# Heavy and light chain changes in an antibody Fv against a YdhG-like protein

The target was a bacterial YdhG-like domain-containing protein.

Target sequence: MPSTVEEYLESLPEDRRGIVSELRRVILDNLPEGYEEGFQYGMIGYYIPLQRYPATYNKQALSYVALASQKNHLSLYLMGVYANPGGEVEFRDRWAATGKKLDMGKSCVRFRKLEDLPLDLIAETVAGVSVDDYIARYESSRSR

Starting Fv, numbered sequentially along each chain: VH: QITLKESGPTLVKPTQTLTLTCTFSGFSLDDVFYIDSWIRQPPGKALEWLASITVNDQKKYNPSLKSRLTVTKDTSKNQVVLTMTNMDPVDTATYYCARDDQFELFYWGQGTLVTVSS VL: DIQMTQSPSSLSTSVGDRVTITCRASQDIGTYLAWYQQKPGKAPKLLIYDATRLQSGVASRFSGSGSGTDFTFTISSLQPEDVATYFCQQDDDLPWTFGQGTKLEIK

In silico complex, binder last:
């Protein structure tokens, strides 16, 4: 079982590694200051380190984005979009405006090829929530 | 609204293998970040954590029971499954599944009592 | 394994009274401690996490304090619906371990 992002990438078939590596670059290029990359929950994770925000009730770093290659598809988790009642609707509307099909559960976008994704929208979404704002959204969801 | 329900046998004989299933309703297992856990409570005793499994199949086990436990999931059926081998009367307990996700409440199933006796 | 020791094991008091329950960890667990309520025949309900933080939907009469090894759970004014067993849990290190519980009753 891989324990680092690099080990995970090496474990992937070449075509999947290429897709994951390119999306990783888009995420890293747009990730707001204060999030860290690591191997979390068996996938590439982008999270607020416990040093910055330890008050999670499961003692796990607060996850913002995650990326994994699955058996039949790839998964991109965009938790910031889903945590705000209005954010999911706006994200879905903007995706529809690109003309690309969206296969998305609550926070998980499923896809098979990079051309399935509107990468500009993904980049904007990744850039869209600062660490401080994300913590505030988390705490608001817990206090309800 | 998410719900969790444990199912499986209520009576198991010593040495048999117990298989318990936790079925999730309200959304697909792949839709959110989560850690799912199995926890048991012998009558009149403290809760004991058994095993956990994450959305991307990372697994952890209570070291004292690891050789007897297997946790798996089936996302197409929205199920998490616990298998515990070589059951003994001391394993009589109420078995719970629970879900911890990042933005929703920590959820427990109602529990299922498993009695181990001849 | 980190042992969690609760006191008292049972408590009987009157509606409106202040209730205090303590939990001691066998080693420093920082603030990685939760408090649960369990009513007979029901699953546990999380009340407090990270030692002091109130879980969503939990009444403000419940509170927690402490860090390190000594933790306190308080009900500021006991209500009839608070009859239950209360227990702590550490989530600092695996295996996660639980206190034996405090059975709370009303006189």
């Amino acid at each position: 079982m891989p324990s680092t992002v690099e080990e995970y990438l090496e474990s992937l078939p070449e075509d999947r590694r290429g897709i994951v590596s390119e999306l990783r670059r888009v995420i890293l290029d747009n990730l707001p200051e204060g999030y860290e990359e690591g191997f979390q929950y068996g996938m590439i994770g982008y999270y607020i380190p416990l040093q910055r925000y330890p008050a999670t009730y499961n003692k796990q770093a607060l996850s913002y984005v995650a990326l994994a290659s699955q058996k039949n598809h790839l998964s991109l988790y965009l938790m910031g979009v889903y945590a705000n009642p209005g954010g999911e609707v706006e994200f879905r509307d903007r995706w529809a405006a690109t003309g690309k099909k969206l296969d998305m559960g609550k926070s998980c976008v499923r896809f098979r090829k990079l051309e399935d994704l509107p990468l500009d929208l993904i980049a904007e979404t990744v850039a869209g929530v600062s660490v401080d704002d994300y913590i505030a959204r988390y705490e608001s969801s817990r206090s309800r | 609204q998410i719900t969790l329900k444990e199912s499986g046998p209520t009576l198991v004989k010593p040495t048999q293998t117990l298989t318990l299933t936790c079925t999730f309703s309200g959304f697909s297992l792949d839709d959110v970040f989560y850690i799912d856990s199995w926890i048991r409570q012998p009558p009149g005793k403290a809760l004991e954590w058994l095993a956990s499994i994450t959305v991307n199949d990372q697994k952890k086990y209570n070291p004292s029971l690891k050789s007897r436990l297997t946790v798996t999931k089936d996302t197409s059926k929205n199920q998490v499954v616990l298998t515990m081998t070589n059951m003994d009367p001391v394993d009589t307990a109420t078995y719970y599944c629970a879900r911890d996700d990042q933005f929703e409440l920590f959820y427990w199933g109602q529990g299922t009592l498993v009695t181990v006796s001849s | 394994d980190i042992q969690m020791t609760q006191s008292p094991s049972s408590l009987s008091t009157s509606v409106g009274d202040r209730v205090t329950i303590t939990c001691r960890a066998s080693q420093d667990i920082g603030t990685y401690l939760a408090w649960y309520q369990q009513k007979p025949g029901k699953a546990p309900k999380l009340l407090i996490y990270d030692a002091t933080r109130l879980q969503s939907g939990v009444a403000s009469r419940f509170s927690g304090s402490g860090s390190g090894t000594d933790f306190t759970f308080t009900i500021s004014s006991l209500q009839p619906e608070d009859v239950a067993t209360y227990f702590c849990q550490q989530d600092d290190d695996l295996p996660w371990t639980f206190g034996q519980g405090t059975k709370l009753e009303i006189k």

All structures and effects on binding here are a model's predictions, plausible but unmeasured.

## Light S56N

Within the binder, the light S56N change did not appreciably alter predicted affinity and was not kept. In CDR-L2, Ser56 had hydrogen-bonded to the backbone of target Arg142 and Arg144. Asparagine simply rested against target Arg142 and Ser143, suggesting that those bonds were dispensable.

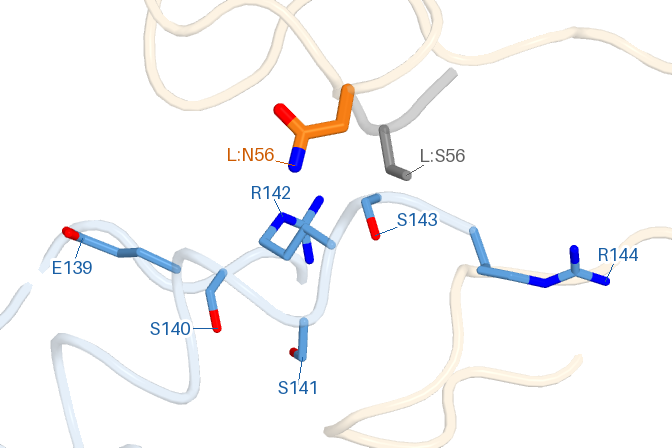
Light S56N beside target Arg142 to Arg144, with the old side chain gray, the new one orange and target residues blue. The close-ups each come from a single predicted structure, whose polar contacts are dashed; the text follows the consensus of the predictions, so the two can differ.

## Heavy Y34Q

Heavy Y34Q: a better predicted binder, which became the current lead. Neither residue at this CDR-H1 position touched the target consistently, and heavy Asp100 lost its packing against target Asn58, so the contacts did not explain the gain.

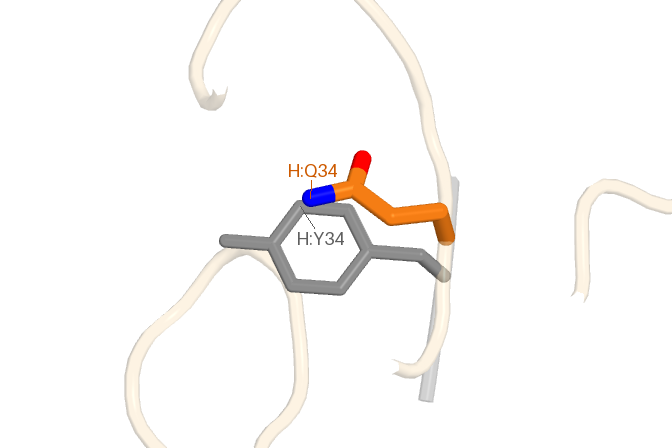
Heavy Y34Q, with no target residue near enough to draw.

## Heavy Q102W

The heavy Q102W mutant's predicted affinity sank below the current lead's. In CDR-H3, Gln102 had hydrogen-bonded to the target's Ser63 backbone, Tyr134 and Arg142. Tryptophan lost these bonds and lay against target Leu62, Met79, Tyr134 and Tyr138. Extra hydrophobic surface apparently could not replace the polar contacts.

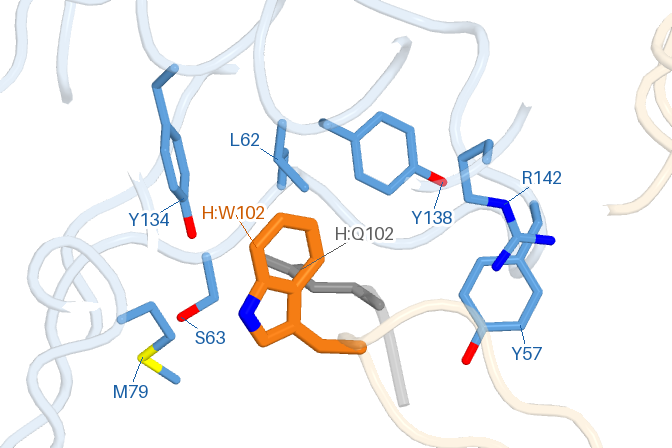
Heavy Q102W among target Leu62, Ser63, Met79, Tyr134 and Tyr138.

## Heavy Q102I

The CDR-H3 change heavy Q102I weakened predicted binding. Isoleucine cannot form glutamine's side-chain hydrogen bonds, a possible cause, but the mutant could not be placed reliably enough to read its contacts.

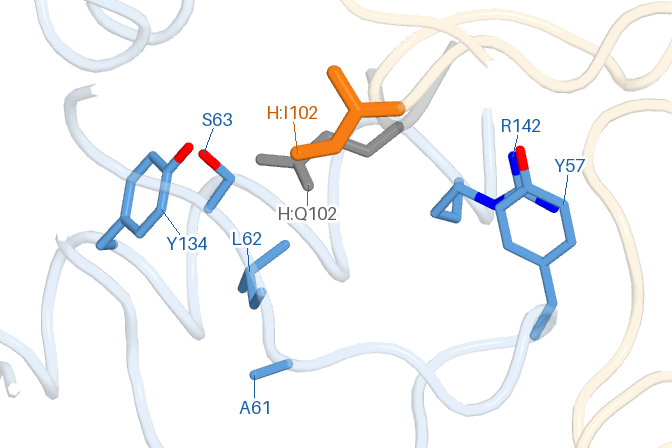
Heavy Q102I near target Leu62, Ser63 and Tyr134.

## Heavy F33P

The heavy F33P mutant gained greatly in predicted affinity and became the current lead. Proline kept phenylalanine's contacts with target Tyr41, Met43, Tyr77 and Met79, giving up Ser63 and Ala66. Nearby, heavy Asp31 gained backbone hydrogen bonds to target Ser107 and Cys108, although heavy Asp100 lost its bond to target Tyr57. Proline restricts the backbone and may have held CDR-H1 in a suitable shape while still covering the hydrophobic patch.

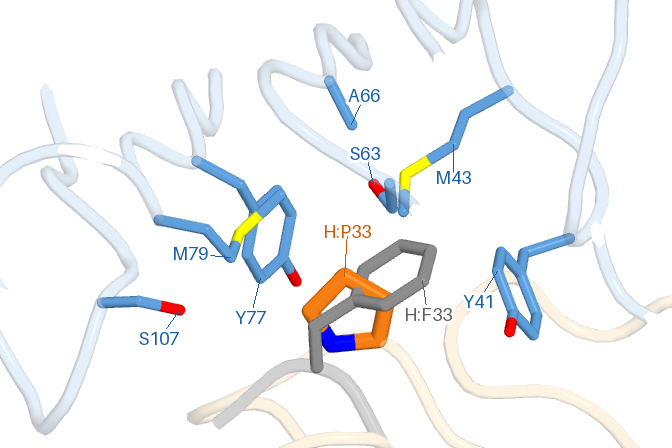
Heavy F33P with target Tyr41, Met43, Tyr77 and Met79.

## Heavy Q102E and E104P

Together, heavy Q102E and E104P sharply decreased predicted affinity. Glu102 still bonded to the target's Ser63 backbone, but exchanged target Tyr134 for Tyr41 as a partner. Pro104 lost glutamate's salt bridge to target Lys106 and only grazed Arg142. This mutant alone could not apportion the loss.

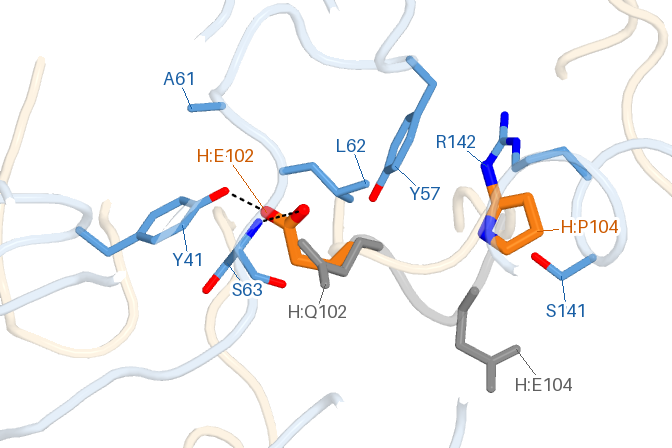
Heavy Q102E and E104P near target Tyr41, Ser63 and Arg142.

## Heavy D101I

Heavy D101I: no real change in predicted binding, so the current lead stayed. Both residues hydrogen-bonded to target Tyr57 through their own backbone, which probably explained why such different side chains were tolerated in CDR-H3.

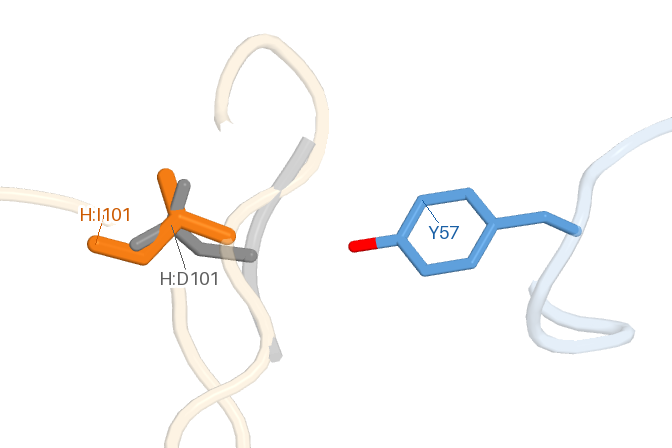
Heavy D101I beside target Tyr57.

## Heavy Q102E

With heavy Q102E alone, computed affinity fell below the current lead's. Glutamate gained a hydrogen bond to target Tyr41 but lost the bond to Tyr134 and the packing against Leu62. It resembles glutamine in shape, so the site seemed to prefer a neutral amide. The drop was smaller than with E104P included, implying that Pro104 had added harm of its own.

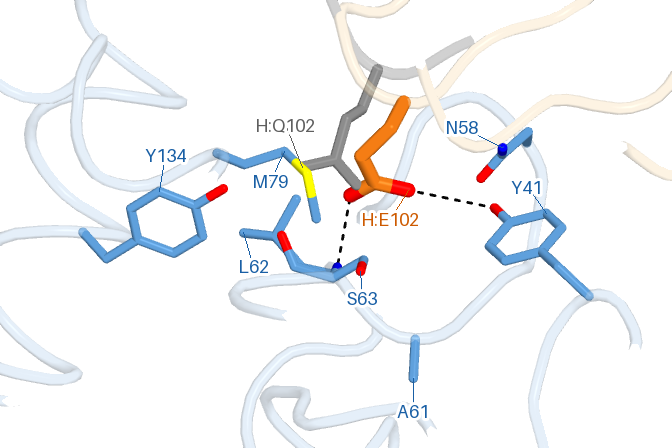
Heavy Q102E with target Tyr41, Leu62, Ser63 and Tyr134.

## Heavy D31M and N56V

Heavy D31M in CDR-H1 and N56V in CDR-H2 greatly weakened modelled binding. Met31 lost aspartate's salt bridge to target Arg110 and its backbone bond to Cys108. Val56 still lay against target Gly42 and Met43, but lacked asparagine's hydrogen bonds to Tyr41, Gly42 and Gln70. Either loss of polar contacts, or both, could have been responsible.

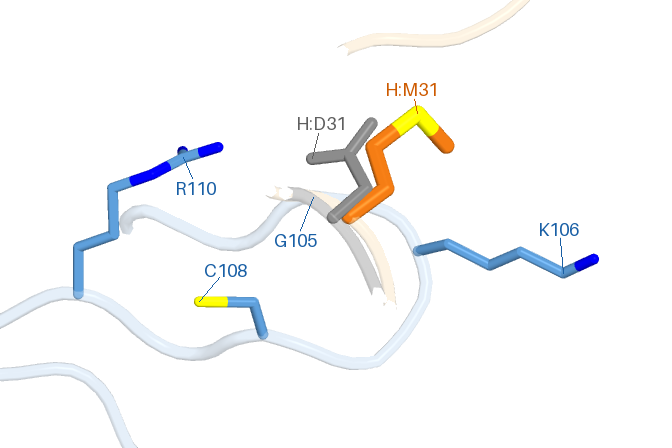
Heavy D31M near target Lys106, Cys108 and Arg110.

## Heavy Q58L and light D50K

The mutant with heavy Q58L and light D50K roughly kept its predicted affinity and was set aside. In CDR-H2, Leu58 extended glutamine's contact with target Gly42 to Met1 and Tyr41. In CDR-L2, Asp50 had rested on target Ala55, whereas lysine only brushed that loop. The effects may have been small or may have cancelled.

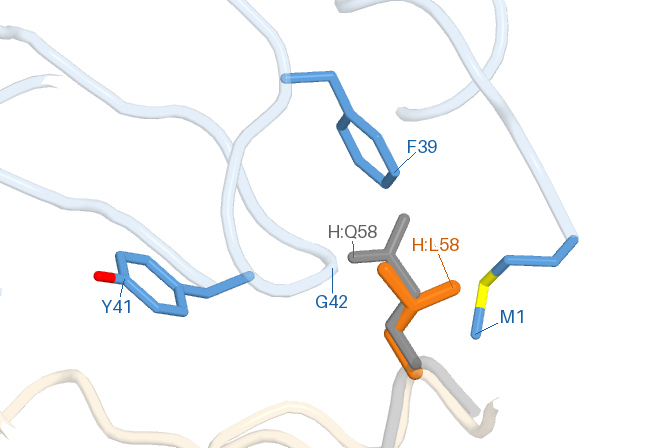
Heavy Q58L beside target Met1, Tyr41 and Gly42.

## Light D91L

The light D91L change increased predicted affinity and joined the current lead. In CDR-L3, aspartate had scarcely reached the target loop from Tyr57 to Lys59, while leucine settled against Tyr57 and Asn58. Light Tyr32 also gained a hydrogen bond to the backbone of target Pro54. A nonpolar side chain probably suited the aromatic neighbor better than a charge did.

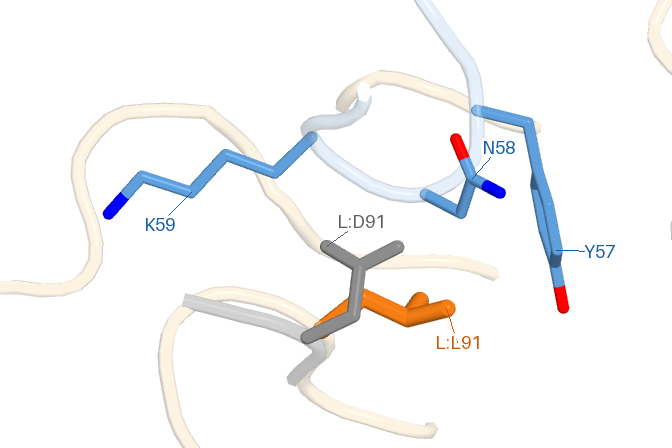
Light D91L with target Tyr57, Asn58 and Lys59.

## Heavy D36A and N56Q

Heavy D36A with N56Q: a better predicted binder, and both changes were carried forward. The longer Gln56 lost asparagine's bond to the target's Gly42 backbone, but kept those to Tyr41 and Gln70, reached Ala68 and added a bond to Tyr77. Heavy position 36 made no lasting target contact before or after. Glutamine's reach offered the visible explanation, though Ala36 could have helped indirectly.

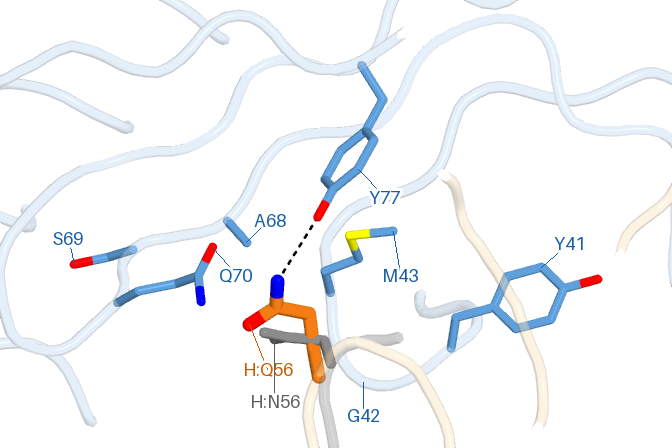
Heavy N56Q among target Tyr41, Ala68, Gln70 and Tyr77.

## Heavy I35V

The heavy I35V mutant's expected affinity dropped below the current lead's. In CDR-H1, Ile35 had leaned on target Tyr41, which the shorter valine no longer reached consistently. Heavy Gln34 picked up contact with that tyrosine, but heavy Asp31 and Thr54 lost hydrogen bonds to the target backbone. Removing a methyl group seemed to unsettle the surrounding loops.

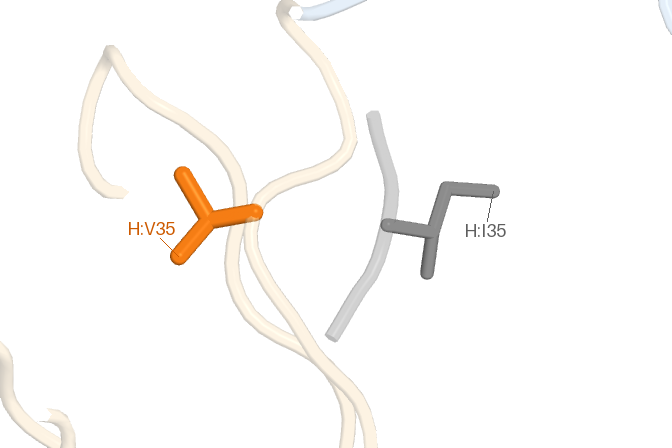
Heavy I35V, with the old binder overlaid on the new pose and no target residue near enough to draw.

## Heavy P33D and light D92E

Heavy P33D in CDR-H1 and light D92E in CDR-L3 severely weakened predicted binding. Asp33 gave up proline's packing against target Tyr41, Met43, Tyr77 and Met79, while light Glu92 preserved aspartate's contacts with target Lys59, including the salt bridge. A charge facing the hydrophobic patch was the likelier cause, although neither change was tested alone.

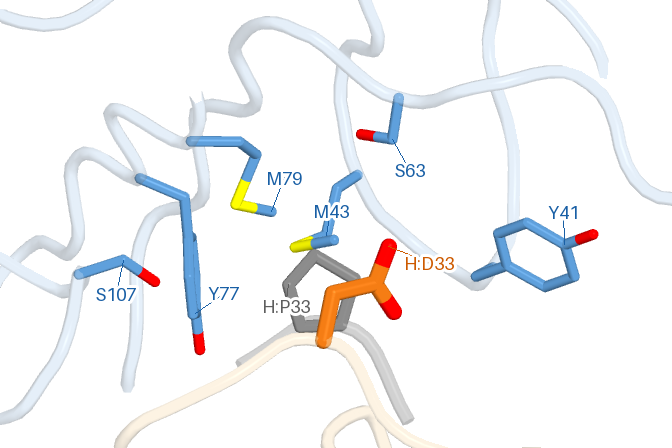
Heavy P33D near target Tyr41, Met43, Tyr77 and Met79.

## The final design

The best design carried heavy F33P, Y34Q, D36A and N56Q with light D91L, and was predicted to bind far better than the starting Fv.

Final sequence: VH: QITLKESGPTLVKPTQTLTLTCTFSGFSLDDVPQIASWIRQPPGKALEWLASITVQDQKKYNPSLKSRLTVTKDTSKNQVVLTMTNMDPVDTATYYCARDDQFELFYWGQGTLVTVSS VL: DIQMTQSPSSLSTSVGDRVTITCRASQDIGTYLAWYQQKPGKAPKLLIYDATRLQSGVASRFSGSGSGTDFTFTISSLQPEDVATYFCQQLDDLPWTFGQGTKLEIK

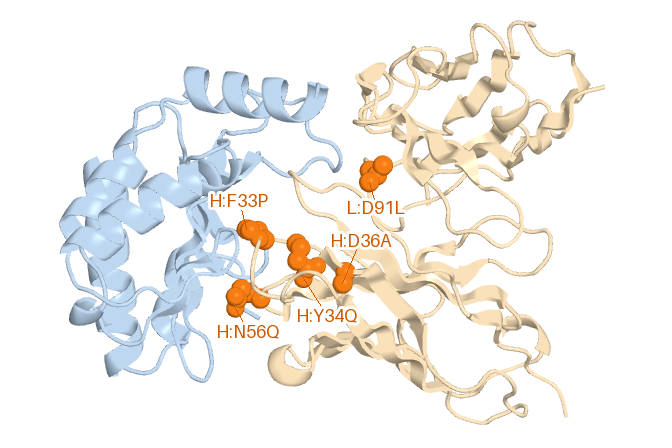
The final complex, with the target pale blue, the binder pale orange and side chains that differ from the start as orange spheres.

## What this target wants from a binder

The predictions favored nonpolar side chains against the target's tyrosines: heavy Pro33 on the patch around Tyr41 and Tyr77, heavy Ile35 on Tyr41, and light Leu91 by the Tyr57 and Asn58 loop. They favored neutral amides at heavy 102, bonding to target Ser63 and Tyr134, and probably at heavy 56, bonding to target Gln70 and Tyr77. Heavy Gln34 helped without steady contact.

Acidic residues at heavy 31 and light 92 paired with target Arg110 and Lys59 and looked worth keeping, though neither position was varied alone. Light 56 and heavy 101 tolerated the replacements tried.

The predictions disfavored tryptophan, isoleucine or glutamate at heavy 102 and a shorter side chain at heavy 35. Paired changes also cautioned against aspartate at heavy 33, proline at heavy 104, and making heavy 31 and 56 nonpolar together.